User: The target is an HTH arsR-type domain-containing protein from Desulfarculaceae.

Target sequence: MSSLAESQERADAVTEMVKAIAHPVRLRIISLLCQSDQRVIFMAERLERTPAAVSQQLRILRMSGLVSTERREGEVFYTLANPQLRQLLACLDGCQAA

Starting binder sequence: NRSERLRAKKDELADLFIEYFDYVEAYEAAKRRGGSEERIEDLKEIIRVLAEEIVTLLKIIVKEEEEMEEQQ

In silico complex, binder last:
């Protein structure tokens, strides 16, 4: 069993994750990234927002550890940082939500 | 009030995430130890149900966030 300090750190981390994903724009970004790794320009077009606005939201997700970046052929792609999070959220597009 | 109810929902969501991750860890441990097929399937079903509950509550919270922003 983890120490009390480790358990509290885990609970705090989950709380920060909830704050980061429980946002209208950020959840849409997560949904797109569940489908595929993406560039800012593509996400901005799909969300009908400016690249600057999407980049600001992506920065919040990066600081929370939910997305990471990878450079491919001179372009920056954003990815979901945790495979388990991808599995959980994969059903956002096709989940049976009441 | 509305703000307090939304905070309570976020606390509930955090609890569901913690429970989800705990069951995922138990599932992975059972697979490493070669646990019974029945136990592994039971864990998978629990994880699936938790994931559905998480997504449902998350959508509710996001909708309520949008409504609060529109009234400001």
């Amino acid at each position: 069993m983890s120490s009390l300090a480790e358990s509290q750190e885990r609970a705090d981390a989950v709380t920060e994750m909830v704050k980061a994903i429980a946002h209208p724009v950020r959840l849409r970004i997560i949904s797109l990234l569940c489908q595929s790794d993406q560039r800012v320009i593509f996400m901005a077009e799909r969300l009908e927002r400016t690249p600057a606005a999407v980049s600001q939201q992506l920065r919040i997700l990066r600081m929370s550890g939910l997305v990471s970046t990878e450079r491919r052929e001179g372009e920056v792609f954003y990815t979901l940082a945790n495979p388990q999070l991808r599995q959980l959220l994969a059903c956002l597009d096709g989940c049976q939500a009441a | 009030n509305r703000s307090e109810r939304l905070r309570a929902k976020k606390d509930e969501l955090a609890d569901l995430f913690i429970e989800y991750f705990d069951y995922v860890e138990a599932y992975e441990a059972a697979k490493r130890r070669g646990g019974s097929e029945e136990r592994i399937e039971d864990l998978k079903e629990i994880i699936r149900v938790l994931a559905e509950e998480i997504v449902t509550l998350l959508k509710i919270i996001v909708k309520e966030e949008e409504e609060m922003e529109e009234q400001q």

Model: All the structures and binding outcomes discussed here are computational predictions, and none has been measured.

User: The first step is L58I, in the binder's second helix. What does it do?

Model: It is computed to be strongly unfavorable. Leu58 rests against the target's Ile21, Ala22 and Leu27, whereas the isoleucine variant cannot be placed on the target with confidence. The two side chains are equally large and both nonpolar, so shape is the likely issue: isoleucine branches closer to the backbone.

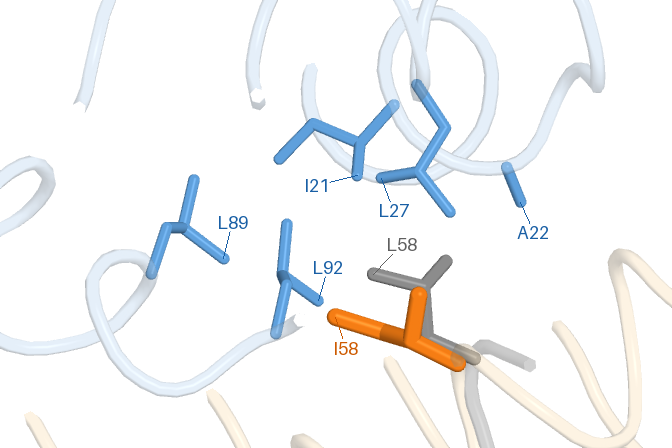
L58I beside target Ile21, Ala22 and Leu27, with the old side chain gray, the new one orange and target residues blue. These views use one predicted model apiece and draw its polar contacts as dashes; the text follows the consensus of the predictions, so the two can differ.

User: What about an aromatic ring there, with L58F?

Model: This too is computed to be very unfavorable, and again no reliable bound arrangement emerges. Phenylalanine is hydrophobic, but its broad, rigid ring may not fit where leucine sits. The starting design remains the running best.

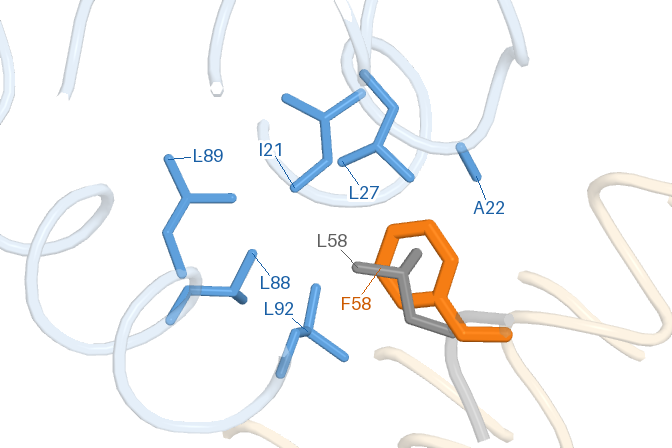
L58F with target Ile21, Ala22, Leu27 and Leu92.

User: How does V24A, in the first helix, fare?

Model: It is computed to be neutral and is not kept. Val24 only grazes the target's Gln84, and alanine does the same. Trimming such a peripheral side chain appears to cost little.

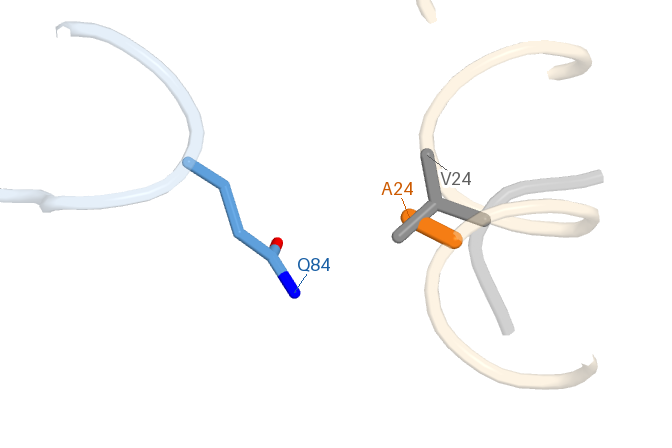
V24A next to target Gln84.

User: And V55I, back in the second helix?

Model: That mutation is computed to be favorable and becomes part of the running best. Val55 lies against the target's Cys91, Leu92 and Cys95. Ile55 keeps Cys91 and Leu92 but meets Leu88 in place of Cys95. Its extra carbon plausibly fills this nonpolar patch better while preserving valine's branching.

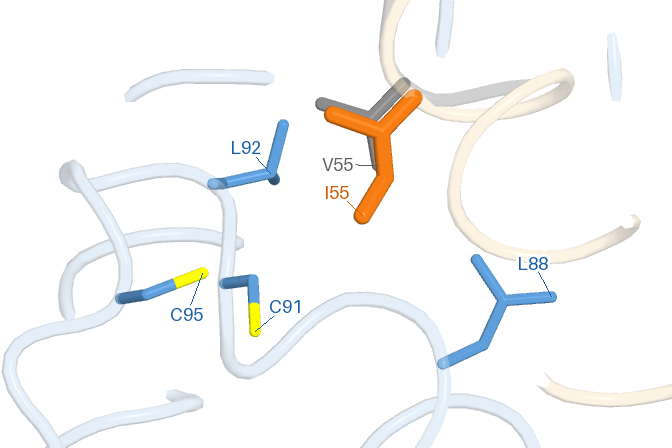
V55I among target Leu88, Cys91, Leu92 and Cys95.

User: What happens when E19Q removes a charge from the first helix?

Model: The computed result is essentially unchanged, so Glu19 stays. Neither glutamate nor glutamine makes a lasting contact with the target, which is probably why the charge matters so little.

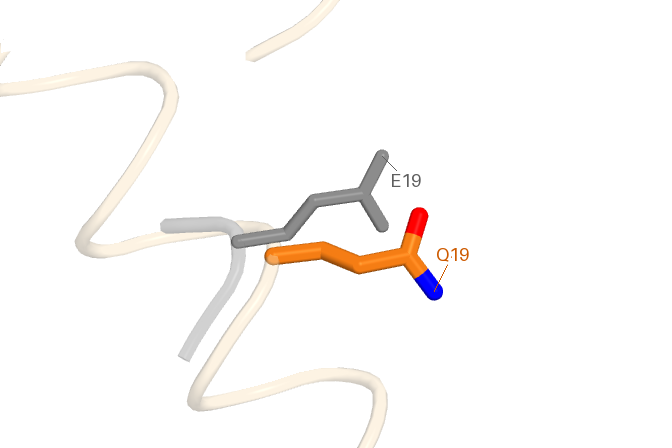
E19Q, with no target residue near enough to be drawn.

User: Next is I54K, in the second helix.

Model: It is computed to be highly unfavorable and is dropped. Ile54 sits against the target's Leu88, while the lysine variant has no dependable predicted placement. Burying a charge beside a leucine means giving up water without gaining a partner, a likely cause. The binder's own helix packing could also suffer.

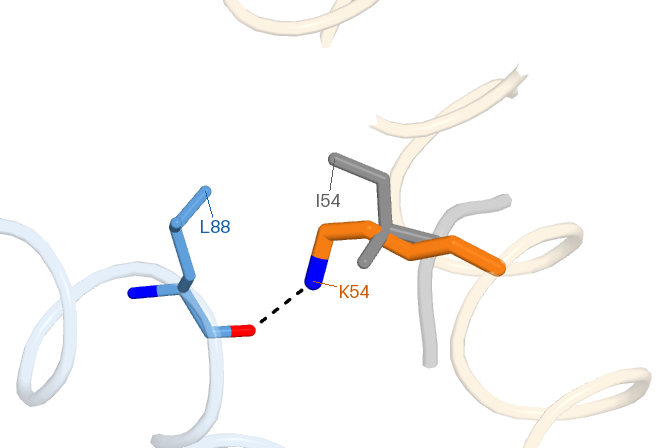
I54K beside target Leu88.

User: How about reversing a charge in the first helix with D22K?

Model: The reversal is computed to be unfavorable, so aspartate is retained. Asp22 forms a salt bridge with the target's Arg10, and Lys22 finds no steady partner. Losing that attraction, and bringing a positive charge near the arginine, would account for the setback.

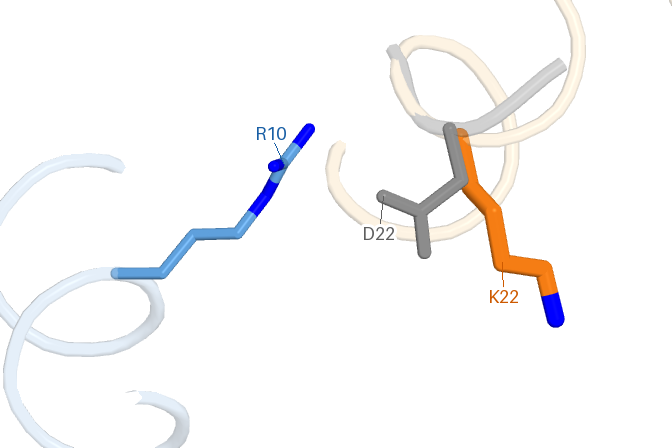
D22K near target Arg10.

User: What does E65V do, toward the end of the second helix?

Model: It is computed to be favorable, and Val65 joins Ile55 in the running best. Both Glu65 and Val65 lean on the target's Pro24, so the partner is the same. Proline's ring offers a hydrocarbon surface, which a compact nonpolar side chain probably suits better than a flexible, charged one.

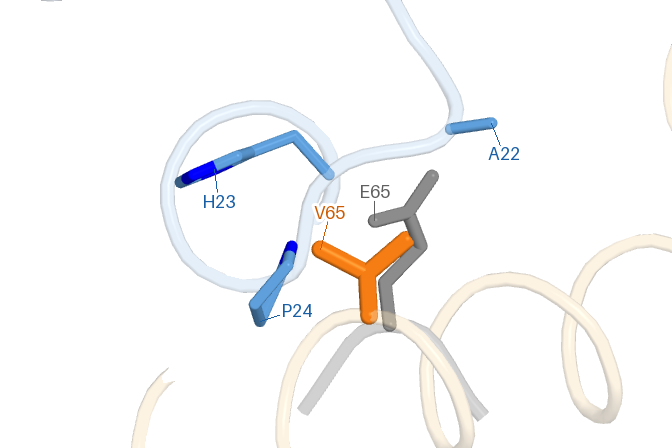
E65V with target Ala22, His23 and Pro24.

User: Y20F removes a hydroxyl in the first helix. What is the outcome?

Model: The mutation is computed to be strongly unfavorable and is set aside. Tyr20 lies against the target's Leu88, and Phe20 keeps that contact while adding Cys91. Elsewhere, however, the binder's Ile55 loses target Leu88, and its Val62 loses target Leu27. This suggests a shift in how the binder sits, though the contacts do not reveal why the hydroxyl should matter so much.

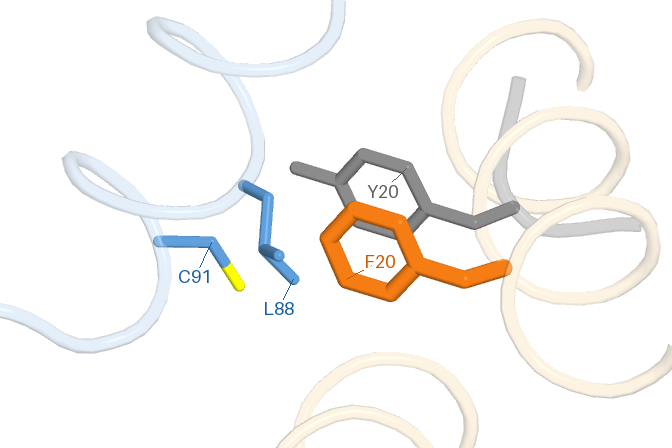
Y20F beside target Leu88 and Cys91.

User: And F17L, in the same helix?

Model: It is computed to be about neutral, so Phe17 remains. The ring spans the target's Val14, Met17, Val18, Ile21, Leu85 and Leu88, while leucine holds only Val14. The contacts alone do not explain why so much can be lost at so little cost.

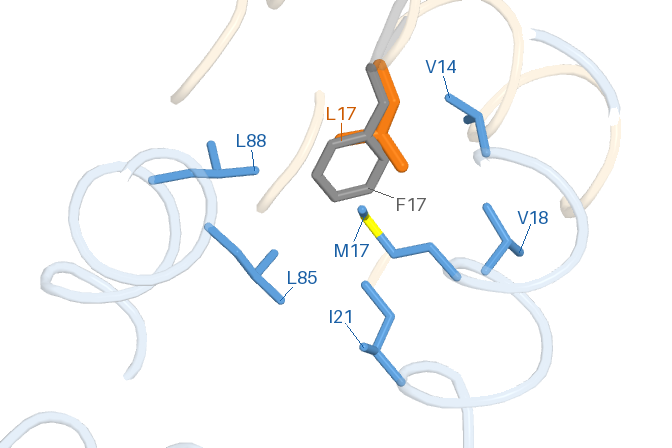
F17L amid target Val14, Met17, Val18, Ile21, Leu85 and Leu88.

User: What about K10V, earlier in that helix?

Model: This one is computed to be favorable and is carried forward with Ile55 and Val65. Lys10 rests on the target's Val18, whereas Val10 only brushes Thr15, Val18 and Lys19. New contacts appear elsewhere: binder Ala14 meets target Thr15, and binder Ile61 meets target Ala22. Removing a long, positive side chain near the target's Lys19 may let both helices settle more closely, so the benefit looks indirect.

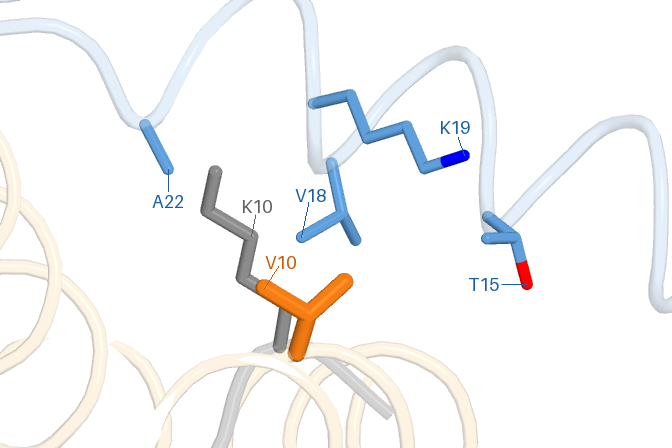
K10V with target Thr15, Val18, Lys19 and Ala22.

User: How does A14R fare, one helical turn along?

Model: It is computed to be very unfavorable, and alanine stays. Ala14 nestles against the target's Val14 and Thr15, but arginine keeps only Thr15. A methyl group can reach those residues only if the helices are close, so there is probably too little room for a long, charged side chain.

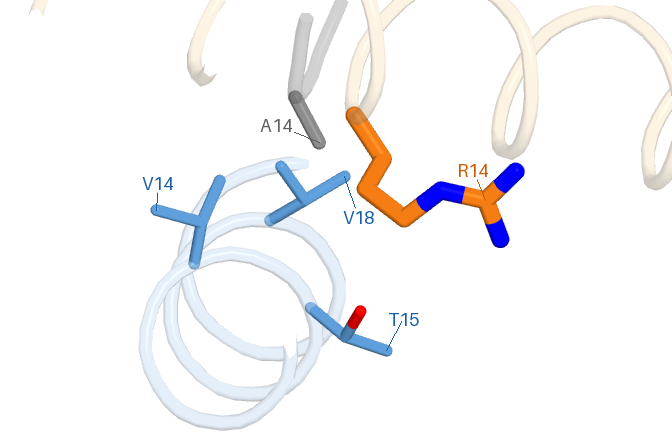
A14R facing target Val14, Thr15 and Val18.

User: Returning to binder position 17, what does F17V do?

Model: Valine is computed to be unfavorable and is not adopted. In the running best, Phe17 reaches the target's Met17, Val18, Ile21, Leu85 and Leu88, while Val17 touches just Val14. Leucine had that same contact with no penalty, so the lost partners cannot be the whole explanation. Valine's smaller size or weaker preference for helices may matter, although this comparison also differs in having Val10 present.

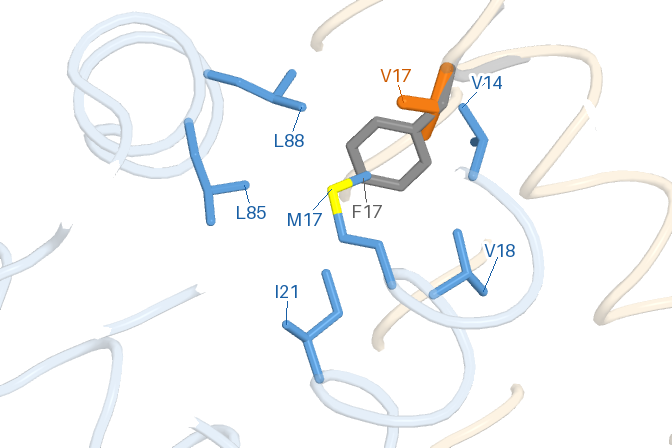
F17V amid target Val14, Met17, Val18, Ile21, Leu85 and Leu88.

User: And L58Y?

Model: It is computed to be strongly unfavorable, leaving the running best as it is. Leu58 still fits against the target's Ile21, Ala22 and Leu27, and the tyrosine variant yields no trustworthy complex. Together with isoleucine and phenylalanine, this points to a site that needs leucine's particular shape, tolerating neither an early branch nor a ring.

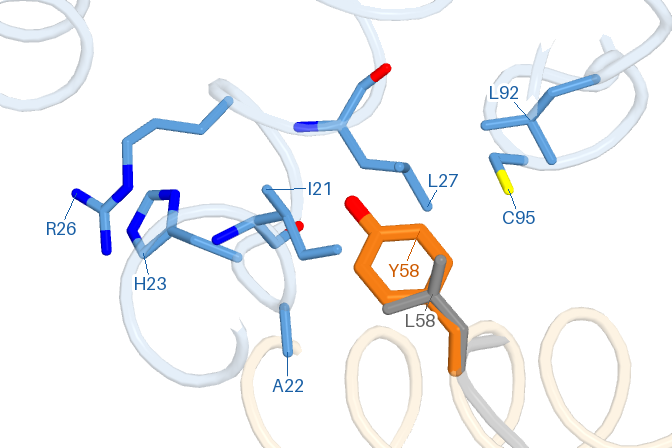
L58Y laid onto the earlier design's pose, near target Ile21, Ala22, His23 and Leu27.

User: What comes of F21T, in the first helix?

Model: The change is computed to be unfavorable, so Phe21 is kept. Its ring lies against the target's Met17 and Gln84. Threonine retains Gln84 and gains a hydrogen bond to Arg10, but loses Met17. A hydrogen bond that must compete with water apparently does not repay the loss of aromatic packing on methionine.

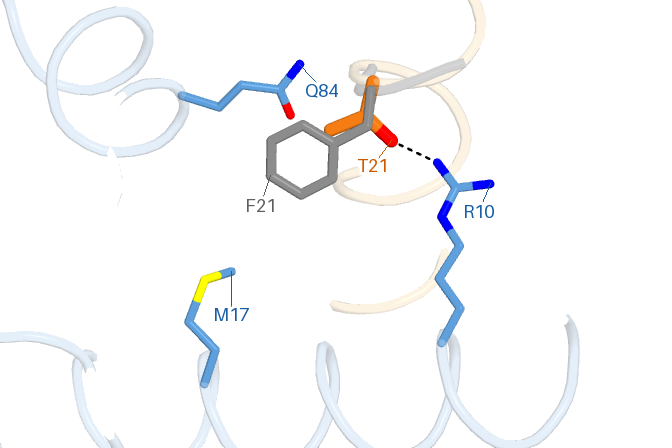
F21T with target Arg10, Met17 and Gln84.

User: How about A51I, in the second helix?

Model: It is computed to make little difference and is not carried forward. Ala51 just skims the target's Leu88, while Ile51 packs against Cys91. The binder's Tyr20 and Val24 also gain contact with target Gln84, with Tyr20 hydrogen-bonding to its backbone, but binder Phe17 loses target Ile21. The gains at the edge may be offset by that more central loss.

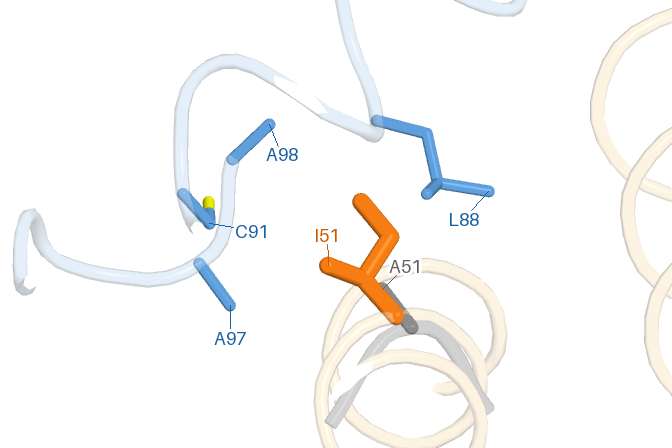
A51I near target Leu88, Cys91, Ala97 and Ala98.

User: Which design is best overall?

Model: The one carrying K10V/V55I/E65V. It is computed to be far more favorable than the starting design, and its interface is predicted with confidence.

Final binder sequence: NRSERLRAKVDELADLFIEYFDYVEAYEAAKRRGGSEERIEDLKEIIRVLAEEIITLLKIIVKEVEEMEEQQ

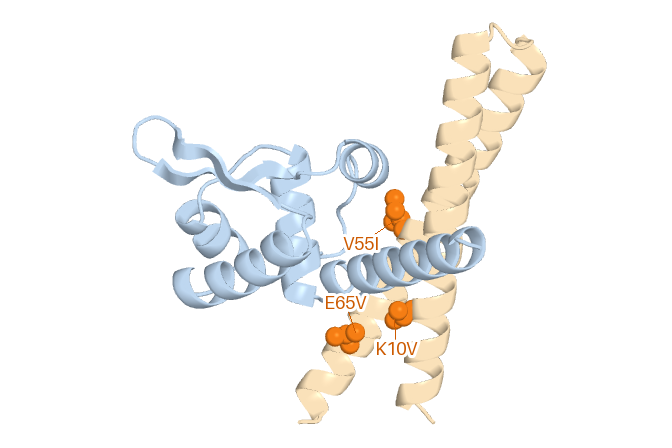
The whole final complex, with the target pale blue, the binder pale orange and side chains that differ from the start as orange spheres.

User: So what does this target want from a binder?

Model: The predictions favor two helices presenting well-fitted, mostly nonpolar side chains. On the binder's first helix, Leu13, Phe17 and Ile18 cover the target face running from Ala11 to Ile21, Tyr20 rests on target Leu88, and Phe21 covers target Met17. Position 17 accepts leucine but fares worse with valine, position 20 prefers tyrosine to phenylalanine, and position 21 prefers its ring to threonine. Small side chains are favored where this helix approaches closely, with valine at 10 and alanine at 14. An acidic residue at 22 pairs with the target's Arg10.

On the second helix, the predictions favor leucine at 58, against target Ile21, Ala22 and Leu27, with isoleucines at 54 and 55 for target Leu88 and Leu92. The binder's Ile61, Val62 and Val65 cover the target's Ala22 to Pro24 stretch, where valine is preferred to glutamate at 65. Binder Glu66 also touches Pro24, and Glu69 hydrogen-bonds to His23, though neither was varied.

The predictions argue against positive charges at binder positions 10, 14, 22 and 54, and against isoleucine or aromatic rings at 58. The mutations tried at 19, 24 and 51 change little, so fit within the nonpolar patch appears to count for more than extra contacts around its edge.